A nanobody against a WGR domain-containing protein

The target was a WGR domain-containing protein, possibly just one domain of it. Its binding site spanned strands bearing hydrophobic and polar side chains, a helical surface with arginines and a tyrosine, and neighboring loops.

The target sequence: MQLRSDMKAIHQQYTYRPLRWRWAVYHETMYRQGDSYPPKLSTIGTKVCEYQTREEARREVYRLNGWTYREKKV

The starting nanobody: QVQLVESGGGLVQAGDSLTLSCAASGRTSNLSAMGWFRQHPGKEREFVASILLLVGLTYYADSVKGRFTISRDDVKNMVYLQMNSLKPEDTAVYYCAASYLFLKLDDADDYDYWGQGTQVTVSS

Computed backbone of the complex, before any changes:
Amino acid sequence: MQLRSDMKAIHQQYTYRPLRWRWAVYHETMYRQGDSYPPKLSTIGTKVCEYQTREEARREVYRLNGWTYREKKV
Amino acid sequence: QVQLVESGGGLVQAGDSLTLSCAASGRTSNLSAMGWFRQHPGKEREFVASILLLVGLTYYADSVKGRFTISRDDVKNMVYLQMNSLKPEDTAVYYCAASYLFLKLDDADDYDYWGQGTQVTVSS
């Protein structure tokens, strides 16, 4: 996806999202478009990997971001 | 590790205003979002409002939109919920929550830290 000239990257992180019957990890960049208020945001991401469960994907996201992982209860 | 402490709850009458505060302490530098949830008696927690800390973008549940305002003080690591035109239906325990994720802000499962809650009771 091409960047528009008025978009500025403001944040980057790994995330997890459902993907059919699995859970995918993405490397995402968040952009702010222009200087409007309220801010307009968009996200561009690249899939990194997939896992069978949300918790597996969440653990990997936390590892990749360098965050302390705490297991969620089902 | 992050600790969240809510304050400002209480008993008020319908139509009154009330401000809740949430103090965040500990390793707060990586937090991307903070929000408020509430739990009515016998119900699951429901989303109220959230804010993306980096950009100040706010989101509200339809039931509170136009009446409640979430705001932040980045220097003090504080988040506030200004509640106006309170209704008996707003009676609940209000919880502050914080997340590392710069994502969906209305799902309790995406929040990493939670406060102990503060009771708000709105009498008719």

All structures and outcomes were computed, and none was measured by experiment. Numbering runs sequentially along each chain, with no antibody scheme.

At the start, the nanobody's CDR2 laid L54, V55 and L57 against the target's strands, while CDR3 reached across strands, helix and loops. Each variant was compared with the parent sequence, meaning the best design up to then.

We begin with D109E and Y111V in CDR3. Both old residues made backbone hydrogen bonds to target K72, and D109 also to R54. Following these substitutions, the nanobody was predicted to bind more tightly, and this became the parent sequence. The K72 bonds persisted, E109 lay against R54, and binder D107 gained a salt bridge to R54, though binder Y100 lost its backbone bond to target Q13. A better arrangement of acids around the arginine may explain the gain.

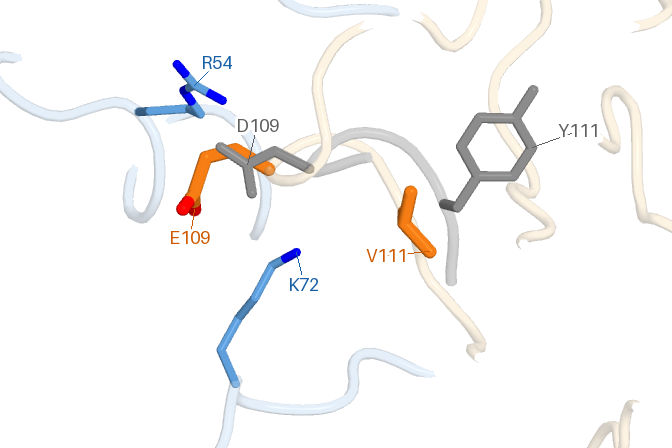
D109E and Y111V near target R54 and K72, with old side chains gray, new ones orange and target residues blue. The close-ups each come from a single predicted structure, whose polar contacts are dashed; the discussion ignores those that don't recur across predictions.

Next came V55P and V111Q. Binder V55 rested on target L41, and V111 bonded to K72 through its backbone. Predicted binding went down sharply, and no reliable pose emerged. Proline may have distorted CDR2, but the glutamine could also have been responsible.

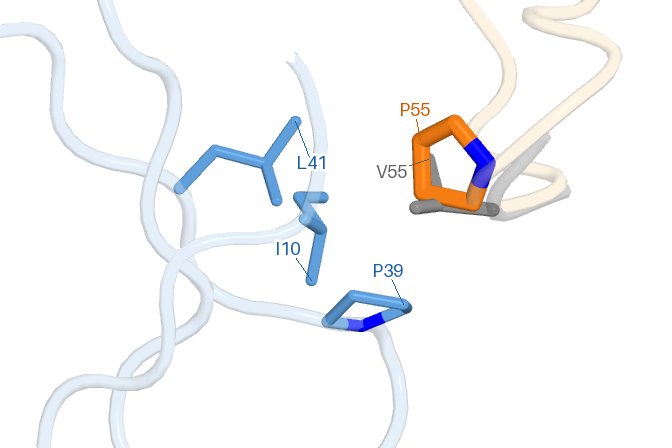
V55P, overlaid on the earlier pose, with target I10, P39 and L41.

L101R and D107N replaced a CDR3 leucine lying against target Y16 and W67, and the aspartate paired with R54. Together they disfavored binding in the model. The pose shifted: N107 hydrogen-bonded to Y16, while R101 bonded to Y62 and lay against W67, close to the positive R70. Despite some new contacts elsewhere, binder Y100 lost Y62 and W67, and F102 lost L41. Charge repulsion and the missing salt bridge were both plausible costs.

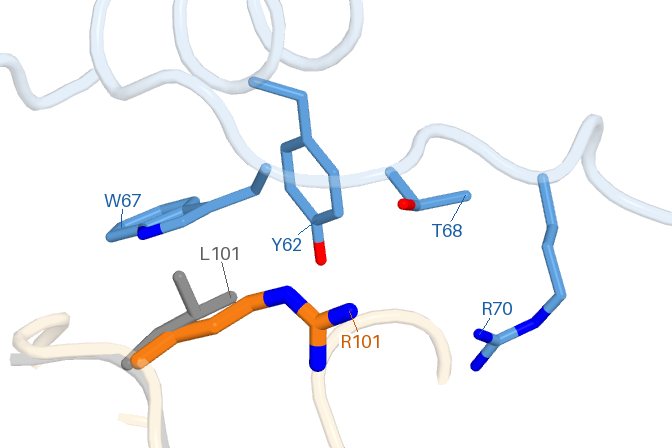
L101R with target Y62, W67, T68 and R70, the old binder overlaid on the new pose.

Y100P and E109D changed the tyrosine resting on target Y62 and W67, and the glutamate contacting R54 and K72. This variant was expected to bind about as tightly as the parent sequence, which was kept. P100 met both aromatics and regained the backbone bond to Q13. D109 exchanged its K72 bond for a salt bridge to R54, and binder D112 gained one to R70. Proline's nonpolar ring apparently could stand in for tyrosine here.

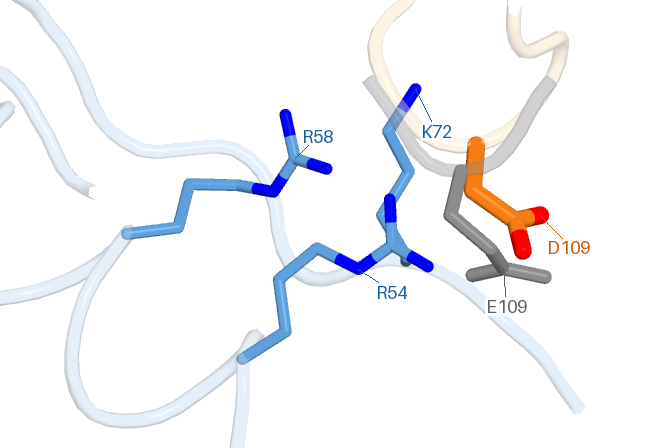
E109D with target R54, R58 and K72.

In the variant with D110S and Y113F, the old aspartate had a hydrogen bond to target Y16 and a salt bridge to R54, and the tyrosine leaned on R70. Computed binding fell steeply. S110 only grazed K72, and F113 made no lasting contact. Serine is short and uncharged, so the loss of the aspartate's interactions was the likelier cause.

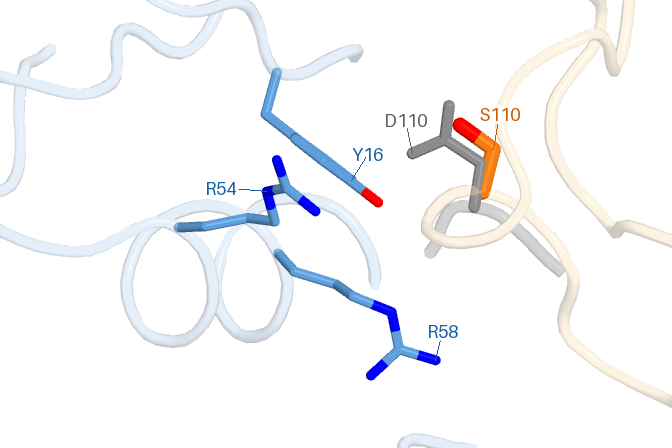
D110S with target Y16, R54 and R58.

L52F and Y100T combined a CDR2 position just brushing target L41 with the tyrosine against Y62 and W67. The pair strongly disfavored predicted binding, leaving the complex without a dependable arrangement. Phenylalanine may have crowded CDR2, or the polar, branched threonine may have suited the aromatic patch poorly.

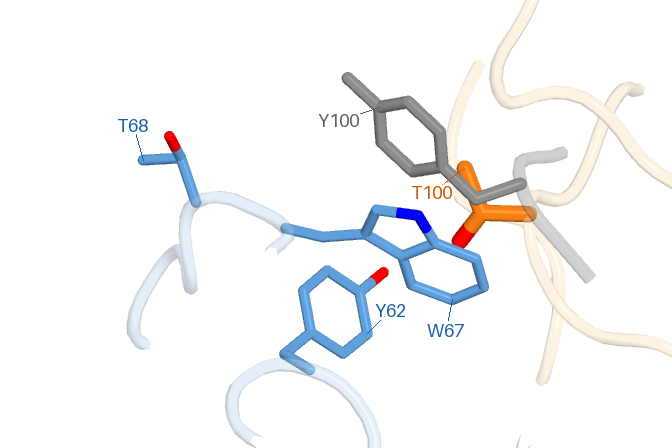
Y100T with target Y62, W67 and T68.

Then came A108P and D112T in CDR3. A108 had no regular partner, whereas D112 formed a salt bridge with target R58, hydrogen-bonded to and lay against Y62, and made a backbone bond to R70. This nanobody was predicted to bind far less tightly, and could not be placed with confidence. Threonine cannot supply the charge that paired with R58, although proline might also have bent the loop.

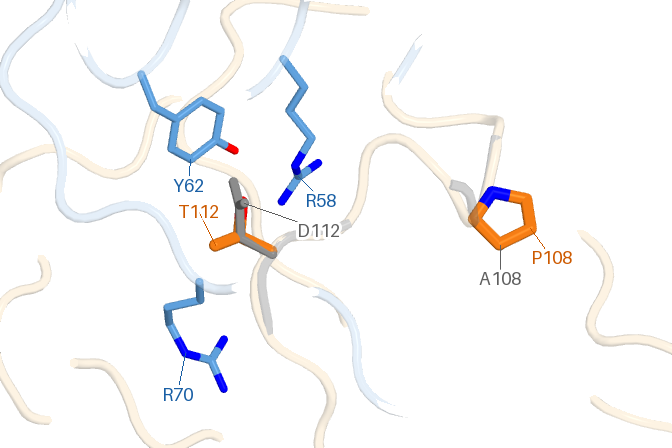
D112T and A108P, overlaid on the earlier pose, with target R58, Y62 and R70.

L57W and F102T addressed the strands. Binder L57 touched target L41, while F102 sat against H11, M30 and L41, with a backbone bond to Q13. Modelled binding dropped a long way. W57 still reached L41, and T102 kept the backbone bond and added hydrogen bonds to H11 and Q13, but it lost M30 and L41. The new polar bonds probably could not replace a large hydrophobic ring.

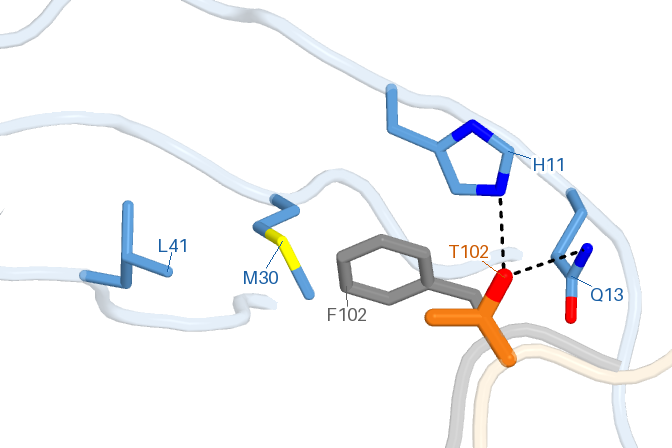
F102T with target H11, Q13, M30 and L41.

N30F and A108E altered a CDR1 asparagine that skimmed target W67 and the alanine with no regular partner. Their influence on predicted binding was roughly neutral, so the parent sequence stood. F30 did not settle against the target, and E108 only brushed K72. Both presumably lay too far out for a ring or a charge to help.

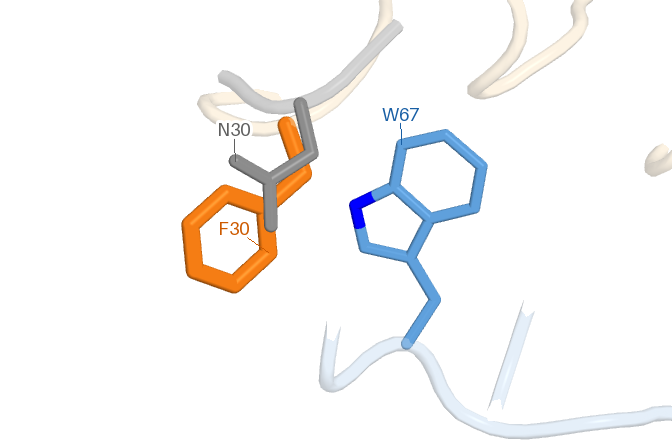
N30F with target W67.

With L57I and L101N, the leucines in question contacted target L41, and Y16 and W67, respectively. The model expected much weaker binding and found no convincing pose. Isoleucine is a conservative change, so suspicion fell on the polar asparagine between aromatic rings, though it was not tested alone.

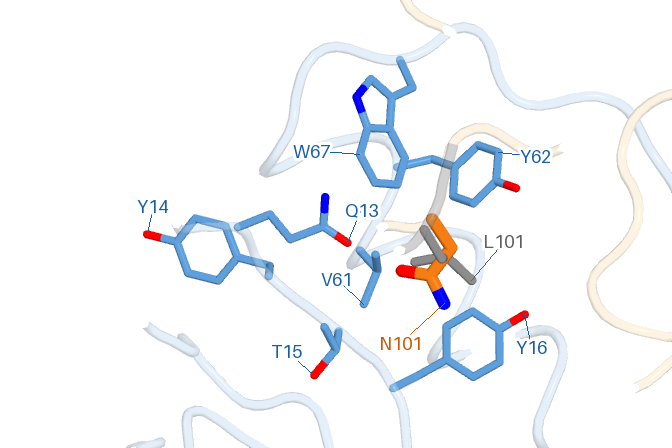
L101N with target Q13, Y14, T15, Y16, V61, Y62 and W67.

L54F and Y100L exchanged the CDR2 leucine against target I10 and H11, and the tyrosine against Y62 and W67. Predicted binding stayed about level, and neither was kept. F54 held H11, while L100 held W67 and made the backbone bond to Q13. Binder V55 picked up I10 and L101 picked up Y62, so neighbors seem to have covered what was vacated.

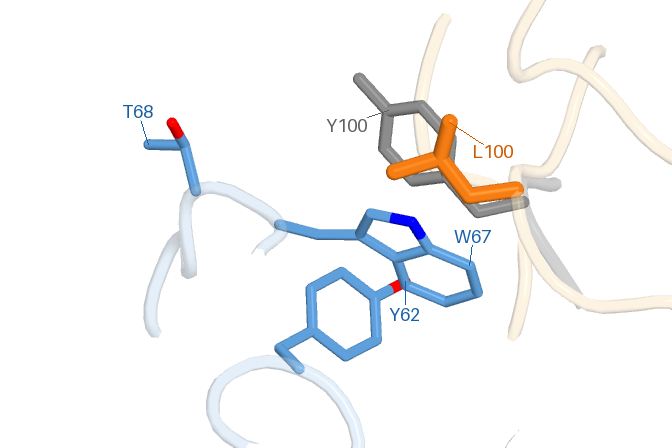
Y100L with target Y62, W67 and T68.

N30G and L54H revisited the light contact with target W67 and the leucine beside I10 and H11. They had little influence on computed binding and were not retained. G30 made no persistent contact, while H54 lay against H11 and hydrogen-bonded to it. That bond may have offset the loss of I10.

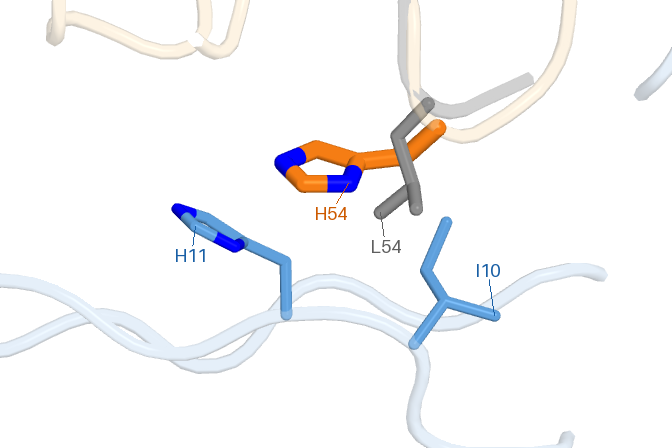
L54H with target I10 and H11.

L54G and Y113N took away that same leucine and the tyrosine leaning on target R70. Following this pair, the nanobody was predicted to bind less tightly. G54 no longer engaged the target, and N113 scarcely reached R70. Both changes gave up contact surface, which probably accounted for the decline.

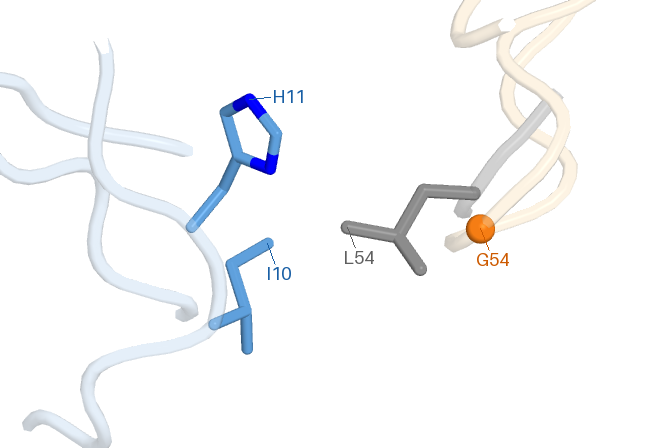
L54G with target I10 and H11.

L101F and D112N changed the leucine against target Y16 and W67, and the aspartate engaging R58, Y62 and R70. Expected binding went far down, with no trustworthy pose. Asparagine has aspartate's shape without its charge, so this result, like that with D112T, suggested a need for the acid. Crowding by phenylalanine remained another possibility.

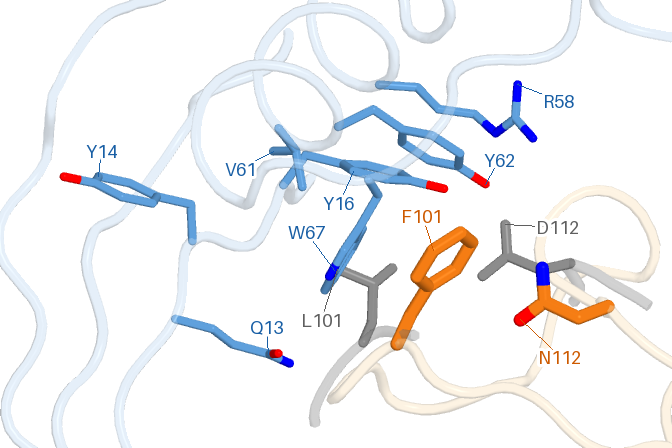
L101F and D112N with target Q13, Y14, Y16, R58, V61, Y62 and W67.

N30S and L103Q involved the asparagine skimming target W67 and a CDR3 leucine with no consistent partner. Together they favored predicted binding, and the variant became the parent sequence. S30 still skimmed W67, and Q103 lightly touched T15 and R17. Glutamine may suit that polar edge better than leucine, but such faint contacts did not really explain the gain.

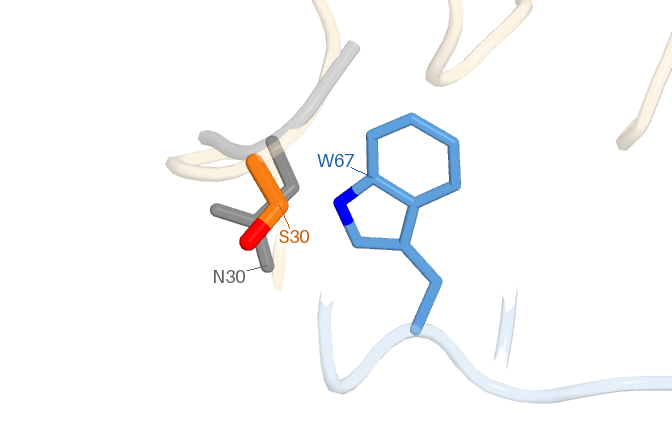
N30S with target W67.

S30A and Y113F followed, at a serine grazing target W67 and a tyrosine that now only grazed T68 and R70. The nanobody was modelled to bind about as tightly as the parent sequence, which stayed. Neither new residue held a contact, and apparently little was lost. Tolerance of Y113F here also pointed to D110S as the cause of the earlier steep fall.

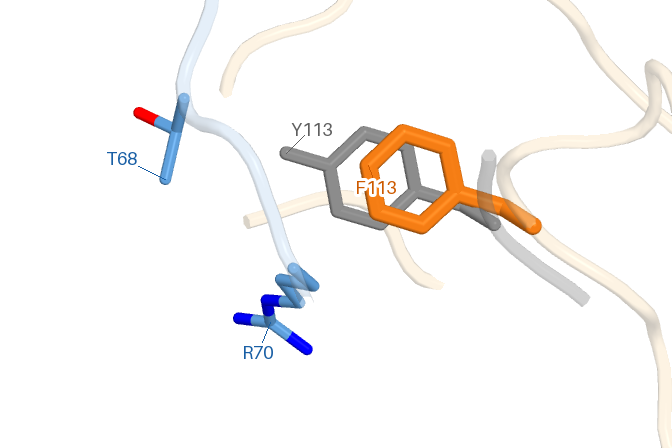
Y113F with target T68 and R70.

L54W and Q103N replaced the leucine, now resting on target I10, and the glutamine near T15 and R17. Predicted binding went down. W54 lay against H11 instead, N103 fell out of contact, and binder D110 lost its salt bridge to R54. Tryptophan's bulk or asparagine's shorter reach may have unsettled the interface.

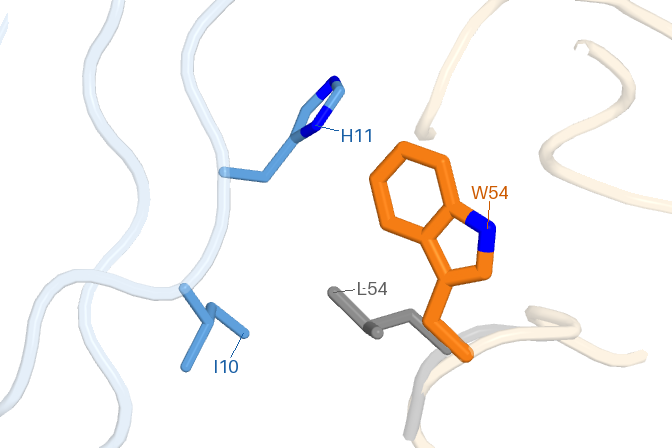
L54W with target I10 and H11.

The best design overall carried N30S, L103Q, D109E and Y111V. It was predicted to bind far better than the start, with moderate confidence in its interface.

The final sequence: QVQLVESGGGLVQAGDSLTLSCAASGRTSSLSAMGWFRQHPGKEREFVASILLLVGLTYYADSVKGRFTISRDDVKNMVYLQMNSLKPEDTAVYYCAASYLFQKLDDAEDVDYWGQGTQVTVSS

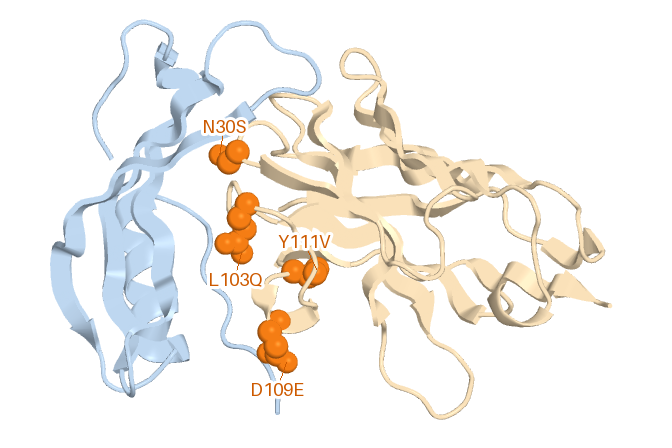
The final complex, with the target pale blue, the binder pale orange and side chains that differ from the start as orange spheres.

So what did this target want? Substitutions came in pairs, so the lessons for single positions are inferences. The predictions favored a hydrophobic center: binder F102 against target H11, M30 and L41, and L101 against T15, Y16 and W67, flanked by V55 and L57 on L41. Beside it they favored acids facing the helical arginines, with binder D110 at target R54 and Y16, and D112 at R58 and Y62. Binder positions 109 and 111 supplied backbone bonds to target K72.

There was latitude elsewhere. Binder position 100 accepted tyrosine, proline or leucine against target W67, position 54 accepted leucine, phenylalanine or histidine, and position 30 tolerated varied side chains. Serine at 30 with glutamine at 103 was favored as a pair. The predictions argued against removing the charge at 110 or 112, putting polar or positive residues at 101, and trading the ring at 102 for a small polar group. With less certainty, they also counted against proline at 55, threonine at 100, and glycine or tryptophan at 54.